# Nanobody swaps against a leucine-rich repeat protein from Maleae

The target was the leucine-rich repeat-containing N-terminal plant-type domain-containing protein from Maleae.

Target sequence: MTTRLDAAILPRNETDRLALLDFKDRITQDPLNVMSSWNDSTDFCSWVGVTCNPSTKKVSILKLNSRELAGSIPASIGNLTYLTAINLTNNDFHGEIPQEIGRLRSLQYLNLSGNSFRGKLPANISHCMELSVLDVSSNELIGSIPNEFSSLLKLTYLWLARNNLTGSIPKWI

Starting nanobody, numbered sequentially: QVQLVESGGALVQPGGSLRLSCAASGFEDDPPLLRWYRQAPGKEREWVAGMLTRDGSTSYEDSVKGRFTISRDDARNTVYLQMNSLKPEDTAVYYCNVRAEIDYWGQGTQVTVSS

Co-folded model of the target and the binder:
Amino acid sequence: MTTRLDAAILPRNETDRLALLDFKDRITQDPLNVMSSWNDSTDFCSWVGVTCNPSTKKVSILKLNSRELAGSIPASIGNLTYLTAINLTNNDFHGEIPQEIGRLRSLQYLNLSGNSFRGKLPANISHCMELSVLDVSSNELIGSIPNEFSSLLKLTYLWLARNNLTGSIPKWI
Amino acid sequence: QVQLVESGGALVQPGGSLRLSCAASGFEDDPPLLRWYRQAPGKEREWVAGMLTRDGSTSYEDSVKGRFTISRDDARNTVYLQMNSLKPEDTAVYYCNVRAEIDYWGQGTQVTVSS
């Protein structure tokens, strides 16, 4: 049974904490024990790879590059609505890039390069209107570059090499 | 821990040359974009030159193309801006920028082109 105090302490940031724990649950290999810092005894803003906005305490950066992690990205990544940057470069992440990344309307930087992501590049990434850096190179992605990406007017860096994509690189870059 | 420190700004005569340096430290991985910006008095900061770290390709704002060159040392610790055929309109504070998860900025170095 939770007390009234428990309810008053948790509600503002509980969505972020649960989304991060769901991400941890999708990790299948962690030889460096990176995820051990993600535990109930610490504030999630102090977890390795997690940076929060200092005024709102919402998660703004998820950075776990080159950590020898294996796993997949859960759909609940889209619940971290204040994210501005995701860097999961050079790990062994697999599965599909979830379309729910498109819920991240503040996202400016998405680097998933050097993993084993498969399936199509989600068209919903085009909903991330602030996106300036997109790197999904060196994965196993298929299909074509979504035409919807033409709406990403702030995109200044797009790297797609070393995948199984079809079609040409858009000229609007 | 990420630090960018510009140096090399000076007073030069029109037609002169100057090389700016940006010492970069504290990056775990090579960042995707290295850039130079400038800000003239009373104006907004504007992009000048950029380099993609993956293949070294460069790009320049039209007014500096052919006169300015962005480059990087072999050790990847220093970004340069070689500025030739300097004009009074090149007078500005020049800022090094690295685009990674966030934008990292140096404190700037003053370039003044005046006779």
């Amino acid at each position: 049974m939770t007390t009234r105090l428990d309810a008053a302490i948790l509600p503002r940031n509980e969505t972020d904490r649960l989304a991060l724990l769901d991400f941890k649950d999708r990790i299948t290999q962690d030889p460096l024990n990176v995820m051990s810092s993600w535990n109930d005894s610490t504030d999630f803003c102090s977890w390795v790879g997690v940076t929060c906005n200092p005024s709102t305490k919402k998660v703004s950066i998820l950075k776990l590059n080159s950590r020898e992690l294996a796993g997949s990205i859960p759909a609940s990544i889209g619940n971290l609505t204040y994210l501005t940057a995701i860097n999961l470069t050079n790990n062994d992440f697999h599965g599909e890039i979830p379309q729910e990344i498109g819920r991240l309307r503040s996202l400016q930087y998405l680097n998933l390069s050097g993993n084993s992501f498969r399936g199509k590049l989600p068209a919903n990434i085009s909903h991330c209107m602030e996106l300036s850096v997109l790197d999904v190179s060196s994965n196993e992605l298929i299909g074509s570059i979504p035409n919807e990406f033409s709406s990403l007017l702030k995109l200044t860096y797009l790297w797609l090499a070393r995948n199984n994509l079809t079609g040409s690189i858009p000229k609007w870059i | 821990q990420v630090q960018l420190v510009e140096s090399g700004g000076a007073l030069v005569q029109p037609g002169g040359s100057l090389r700016l340096s940006c010492a970069a430290s504290g990056f775990e991985d090579d960042p995707p974009l290295l850039r130079w910006y400038r800000q003239a008095p009373g104006k907004e900061r504007e992009w000048v030159a950029g380099m993609l770290t993956r293949d070294g390709s460069t790009s320049y704002e039209d007014s500096v193309k052919g006169r300015f060159t962005i480059s990087r040392d072999d050790a990847r610790n220093t970004v340069y801006l070689q500025m030739n055929s300097l004009k009074p309109e090149d007078t500005a504070v020049y800022y090094c920028n690295v685009r990674a998860e966030i934008d990292y900025w140096g404190q700037g170095t003053q370039v003044t082109v005046s006779s």

All structures and binding outcomes here were computed from models rather than measured.

## Around target Tyr109 and Tyr157

The first variant was p.Ala100Leu in CDR3, where alanine only grazed target Tyr109. Against the starting nanobody, the initial working design, it was predicted to bind more weakly. Leucine reached Tyr109 no better, and although binder Glu101 picked up target Ile61, binder Pro32 lost its packing against Tyr109. The added bulk may have disturbed the neighbouring loop.

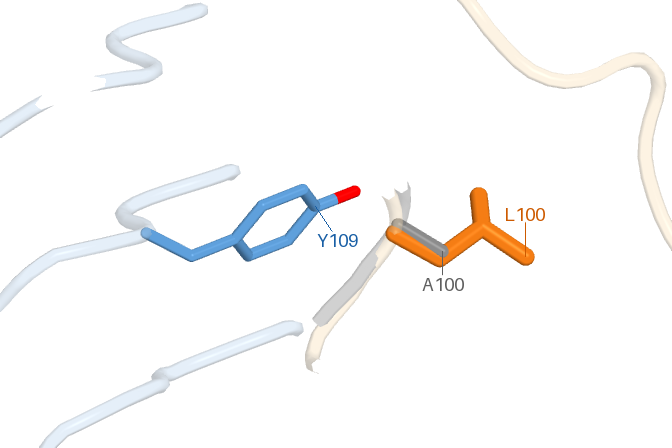
Binder p.Ala100Leu beside target Tyr109, with the old side chain gray, the new one orange and target residues blue. Only one of the repeated predictions is pictured each time, with dashes for its possible hydrogen bonds; the description keeps to bonds found in a majority of the models.

In CDR2, p.Leu52Tyr replaced a leucine resting against target Tyr157. Modelling suggested better binding, and this became the working design. Tyrosine kept that contact and hydrogen-bonded to the backbone of target Thr156, so it probably helped by combining a packing surface with a well-placed hydroxyl.

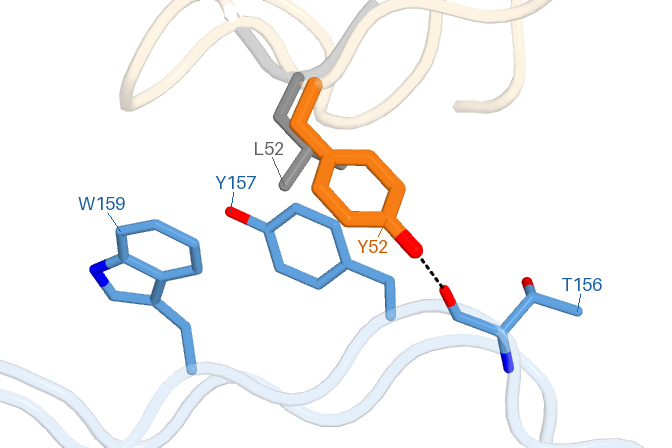
Binder p.Leu52Tyr with target Thr156, Tyr157 and Trp159.

With p.Ala100Phe, the alanine at the edge of target Tyr109 became aromatic. The predicted outcome, relative to the working design, was a loss. The ring added no real contact, while binder Pro32, Arg54 and Arg99 lost interactions with target Tyr109, Tyr157 and the Gln108 backbone, respectively. Again, bulk seemed to unsettle other positions.

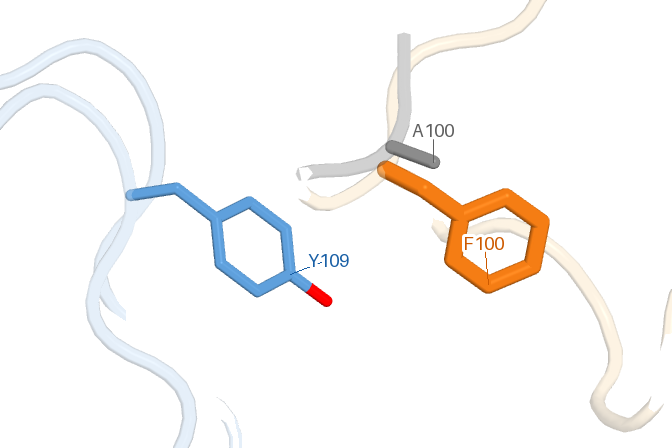
Binder p.Ala100Phe beside target Tyr109.

The pair p.Asp29Gln + p.Ala100Leu changed that same alanine and a CDR1 aspartate hydrogen-bonded to target Asn65. This variant was expected to bind more weakly than the working design. Gln29 bonded to both target Asn65 and Asn87, but binder Pro32 left target Tyr109 and binder Arg99 rearranged its hydrogen bonds. Leu100 had already been unfavourable alone, so glutamine's own effect remained unclear.

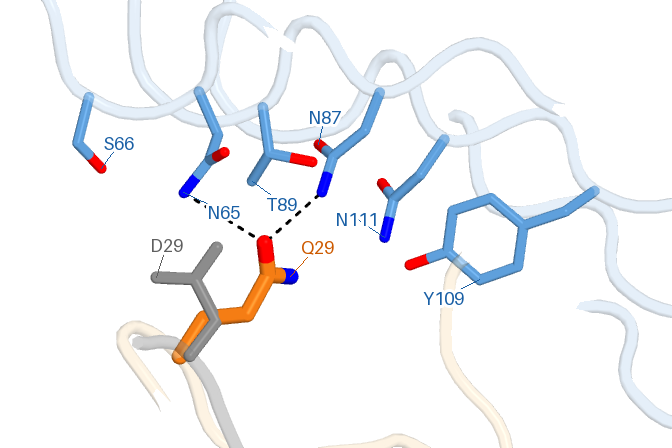
Binder p.Asp29Gln near target Asn65, Asn87 and Tyr109.

Next, p.Arg54Lys replaced a CDR2 arginine that formed a salt bridge with target Asp135, hydrogen-bonded to Ser137 and Tyr157, and lay against Tyr157 and Trp159. The calculation suggested essentially unchanged binding, and arginine stayed. Lysine kept only the salt bridge and Trp159 packing. Those may have been the important contacts, or relief from arginine's closeness to the like-charged target Arg162 may have offset the losses.

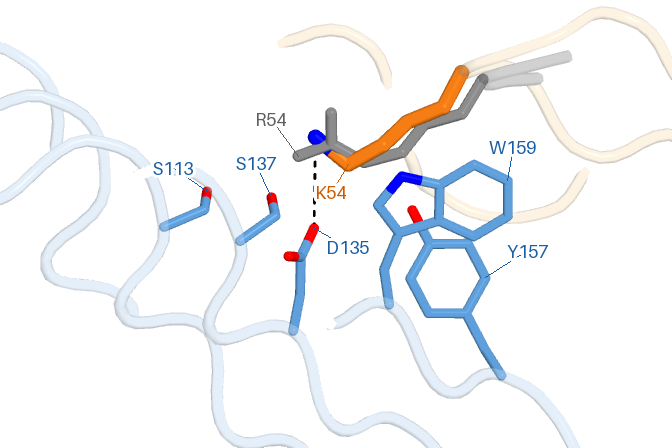
Binder p.Arg54Lys with target Asp135, Ser137, Tyr157 and Trp159.

The swap p.Tyr52Glu removed the ring that contacted target Tyr157 and bonded to the Thr156 backbone. Compared with the working design, the computed result was a loss. Glutamate still touched Tyr157, but the hydrogen bond disappeared, as did binder Arg54's packing on Tyr157. A carboxylate cannot donate a hydrogen bond and was probably a poor match for this aromatic patch.

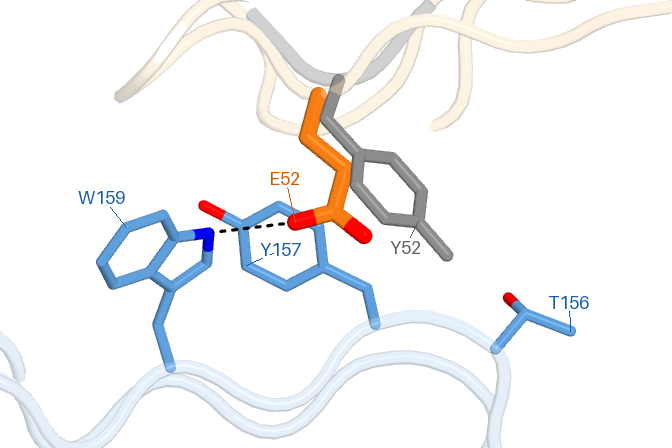
Binder p.Tyr52Glu with target Thr156, Tyr157 and Trp159.

## Target Lys63 and the neighbouring strands

In p.Glu28Asp + p.Arg54Lys, the lysine swap beside target Asp135 was combined with shortening a CDR1 glutamate, by then salt-bridged to target Lys63. The variant was predicted to bind more tightly, and both swaps entered the working design. Asp28 and Lys54 kept their salt bridges, and binder Asp29 gained one to Lys63. Since Lys54 alone had been neutral, the shorter acid plausibly helped by letting both carboxylates reach Lys63, though it was never tried alone.

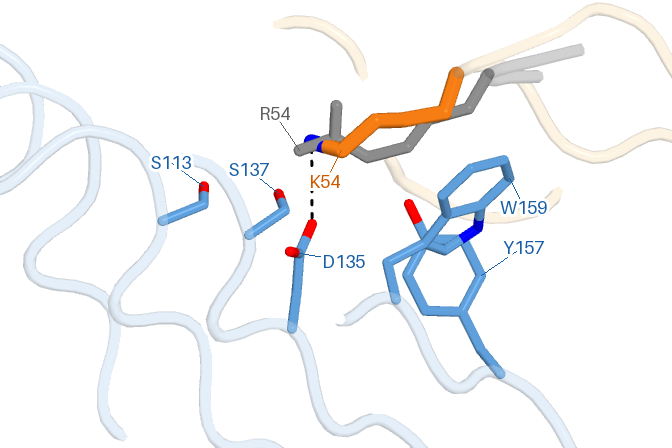
Binder p.Arg54Lys, one of the paired swaps, near target Asp135 and Trp159.

Then p.Pro32Trp replaced the CDR1 proline nestled against target Tyr109, Val133 and Tyr157. Modelling pointed to much poorer binding. Tryptophan found no stable contact, binder Asp29 lost target Lys63, and binder Tyr52 lost target Thr156, although binder Lys54 gained a bond to target Ser137. Proline's compact shape and backbone rigidity probably both suited this spot.

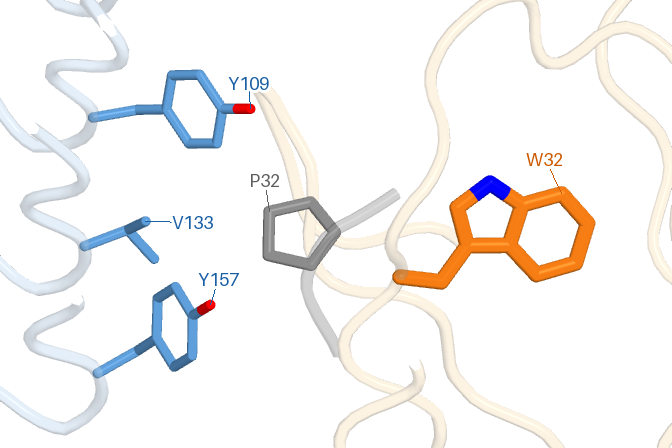
Binder p.Pro32Trp with target Tyr109, Val133 and Tyr157.

The pair p.Asp29Phe + p.Leu33Ile changed the aspartate bonded to target Lys63 and Asn65 and a CDR1 leucine touching target Tyr157. The predicted outcome was a large loss against the working design. Ile33 still met Tyr157, but Phe29 merely brushed a mostly polar surface, and binder Pro32 and Glu101 shed contacts. Losing the acid was a plausible cause, but the two swaps were not separated.

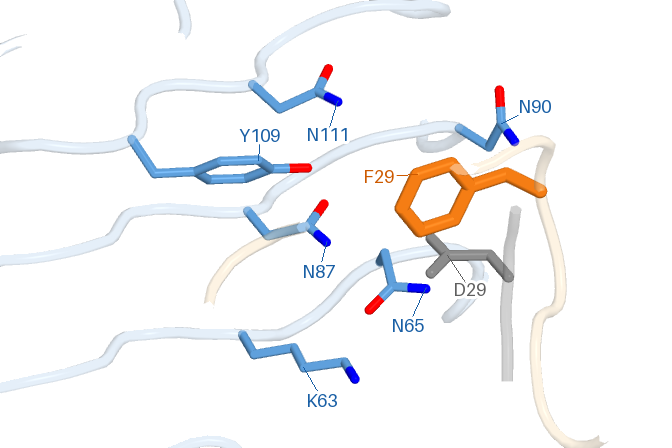
Binder p.Asp29Phe near target Lys63, Asn65, Asn87 and Tyr109.

In CDR3, p.Glu101Ile replaced a glutamate that salt-bridged to target Lys63, hydrogen-bonded to Asn87, and packed against both plus Ala85 and Tyr109. This variant was expected to bind far more weakly than the working design. Isoleucine kept most of the packing and added target Ile61, but made neither polar bond, and binder Asp29 also lost its bridge. Hydrophobic contact apparently could not replace charge pairing here.

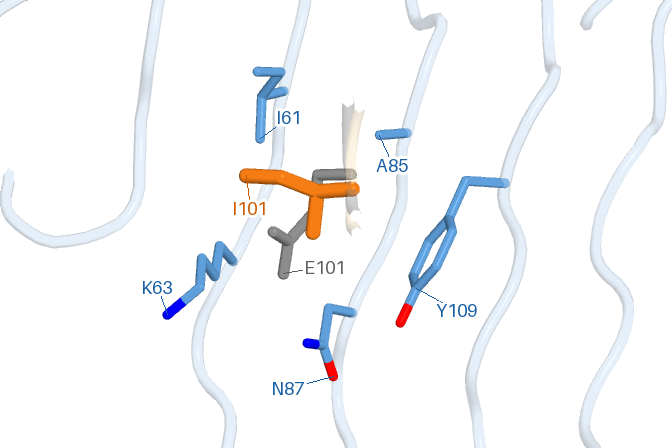
Binder p.Glu101Ile with target Ile61, Lys63, Ala85, Asn87 and Tyr109.

## The aromatic patch and target Ile61

The swap p.Leu33Phe enlarged the leucine lying against target Tyr157. The calculation suggested much poorer binding. Phenylalanine also reached target Val133 and Trp159, and new hydrogen bonds appeared elsewhere, but binder Pro32 lost target Tyr109 and Val133, and binder Asp29 lost target Lys63. The ring probably crowded the proline out of place.

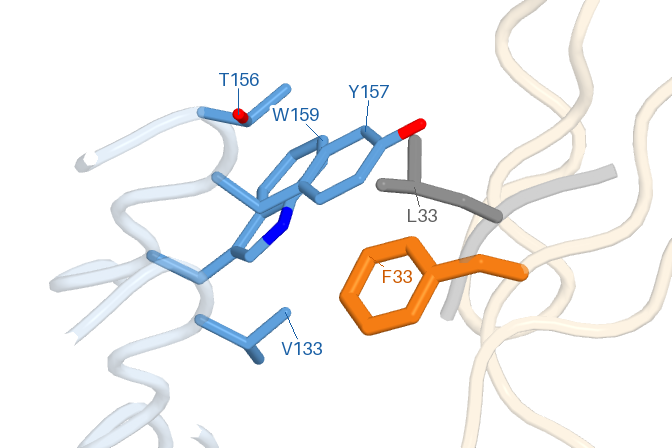
Binder p.Leu33Phe with target Val133, Tyr157 and Trp159.

With p.Pro32Tyr + p.Tyr52Thr, both the proline on target Tyr109, Val133 and Tyr157 and the tyrosine bonded to target Thr156 changed. Relative to the working design, the modelled result was a loss. Tyr32 hydrogen-bonded to target Asn111 and Asp135, and Thr52 touched target Tyr157 and Trp159. However, the proline's contacts, the Thr156 bond and binder Asp29's salt bridge were gone, so either swap could have been responsible.

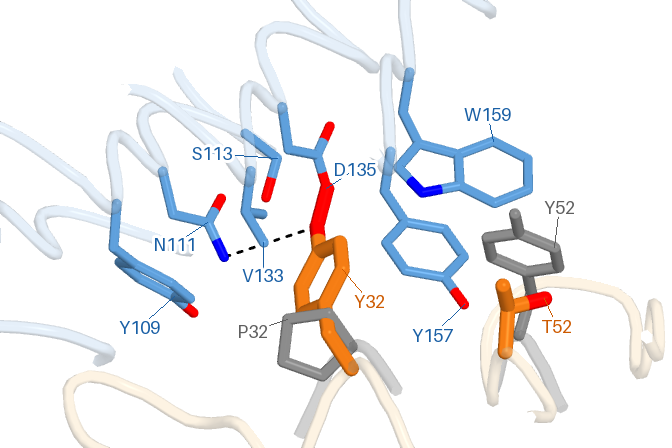
Binder p.Pro32Tyr + p.Tyr52Thr near target Tyr109, Asn111, Asp135, Tyr157 and Trp159.

Next, p.Ile102Val trimmed a CDR3 isoleucine that only skimmed target Ile61. The variant and the working design were predicted to bind about equally, and isoleucine stayed. Valine made the same glancing contact, suggesting that the missing carbon had contributed little.

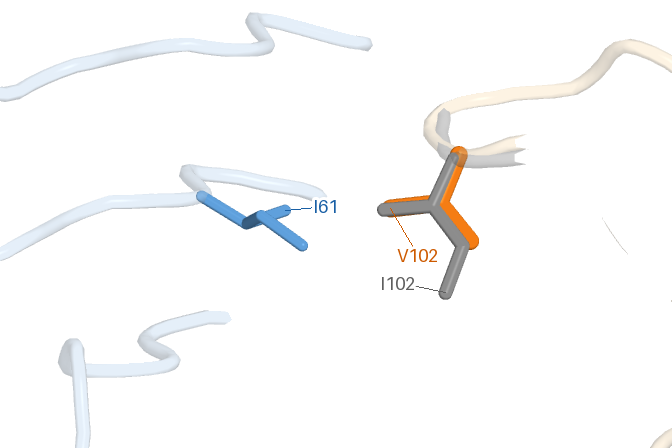
Binder p.Ile102Val beside target Ile61.

## The CDR1 side of the interface

The swap p.Asp29Glu lengthened the acid paired with target Lys63 and Asn65. Modelling suggested better binding, and it joined the working design. Glutamate kept both interactions, packed against Asn65 and added a hydrogen bond to target Asn87. The extra methylene probably supplied reach without sacrificing charge.

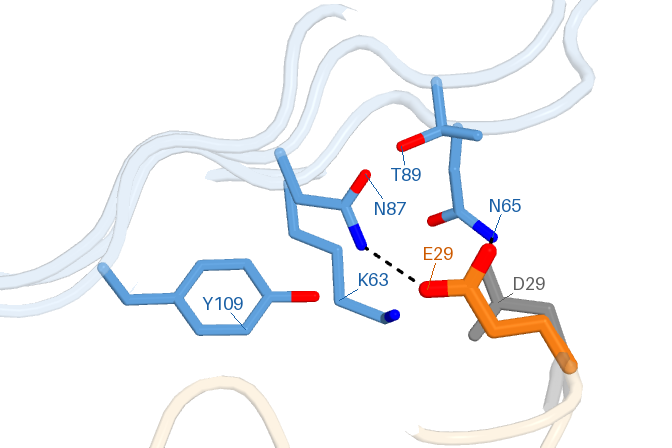
Binder p.Asp29Glu with target Lys63, Asn65 and Asn87.

Then p.Pro32Tyr alone replaced the proline against target Tyr109, Val133 and Tyr157. The computed outcome, compared with the working design, was a large loss. Tyrosine kept all three partners and bonded to target Asn111 and Asp135, but binder Leu33, Asp55 and Arg99 lost their packing on target Tyr157, Trp159 and Val133, respectively. The larger side chain seemed to make its contacts at its neighbours' expense.

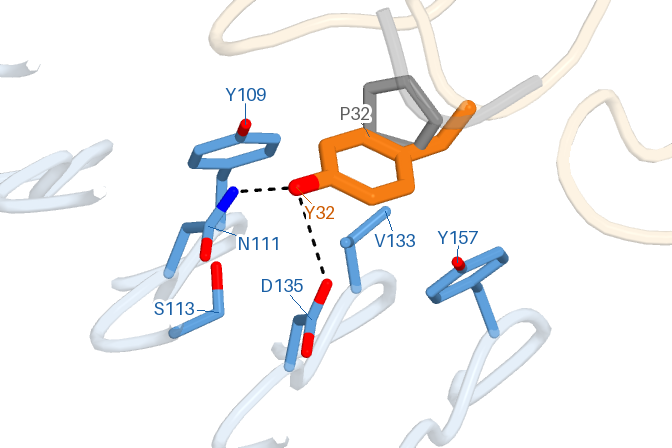
Binder p.Pro32Tyr with target Tyr109, Asn111, Val133, Asp135 and Tyr157.

The pair p.Glu29Asp + p.Ala100Leu shortened the acid bonded to target Lys63, Asn65 and Asn87 and enlarged the alanine near target Tyr109. It was predicted to bind far more weakly than the working design. The nanobody shifted on the target, Asp29 kept both asparagine bonds but lacked the salt bridge, and binder Pro32 again left Tyr109 while Leu100 just grazed it. Earlier comparisons had disfavoured each residue, so both probably contributed.

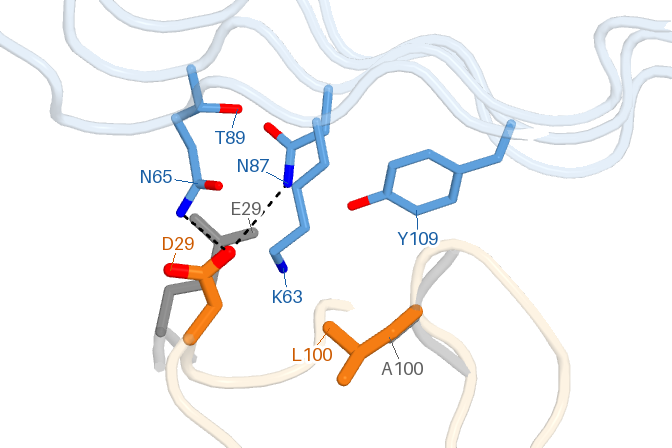
Binder p.Glu29Asp near target Lys63, Asn65 and Asn87.

With p.Asp28His, the aspartate bonded to target Lys63 and Asn65 became a mostly neutral ring. The calculation indicated much poorer binding. Histidine held no lasting contact, and binder Glu29 also lost Lys63, suggesting that the two acids had engaged it together.

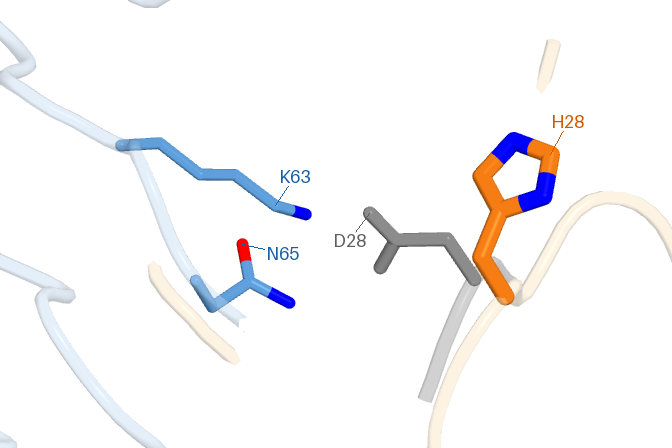
Binder p.Asp28His with target Lys63 and Asn65.

The swap p.Arg35Tyr replaced a CDR1 arginine in marginal contact with target Thr156. Against the working design, the predicted outcome was a large loss. Tyrosine touched Thr156 just as lightly, and the contacts did not explain the drop.

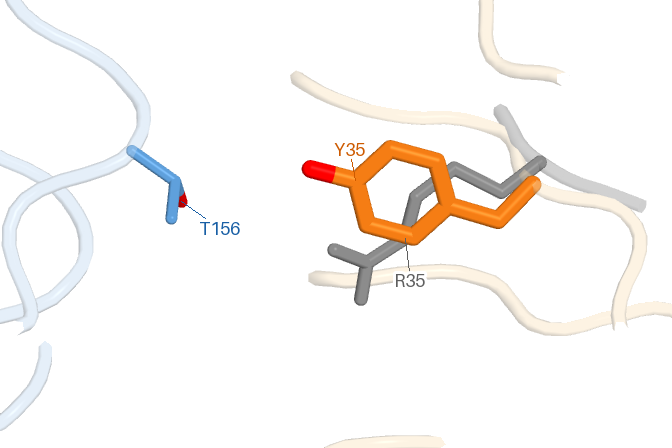
Binder p.Arg35Tyr beside target Thr156.

## What this target wants from a binder

The best design carried p.Glu28Asp + p.Asp29Glu + p.Leu52Tyr + p.Arg54Lys. It had a confidently modelled interface and was predicted to bind far better than the starting nanobody.

Final sequence: QVQLVESGGALVQPGGSLRLSCAASGFDEDPPLLRWYRQAPGKEREWVAGMYTKDGSTSYEDSVKGRFTISRDDARNTVYLQMNSLKPEDTAVYYCNVRAEIDYWGQGTQVTVSS

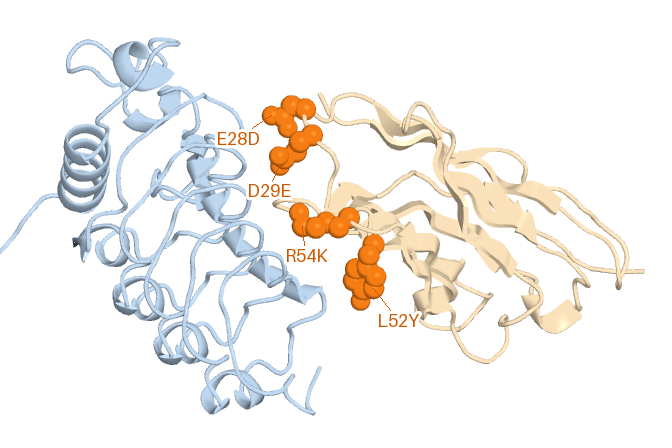
The final complex, with the target pale blue, the binder pale orange and side chains that differ from the start as orange spheres.

The predictions favoured acids around target Lys63, Asn65 and Asn87: a short aspartate at binder position 28 and longer glutamates at 29 and 101. Across target Tyr109, Val133, Tyr157 and Trp159, they favoured binder Pro32 and Leu33 for compact packing, and Tyr52 for its ring and its bond to the target Thr156 backbone. Binder position 54 faced target Asp135 with a positive charge, lysine and arginine performing alike in direct comparison.

The models argued against removing those acids, putting aromatic rings at binder 32 or 33, placing glutamate at 52, enlarging Ala100, or changing Arg35 to tyrosine. Binder position 102 tolerated valine. Extra contacts at a swapped position were a poor guide when neighbouring residues lost theirs.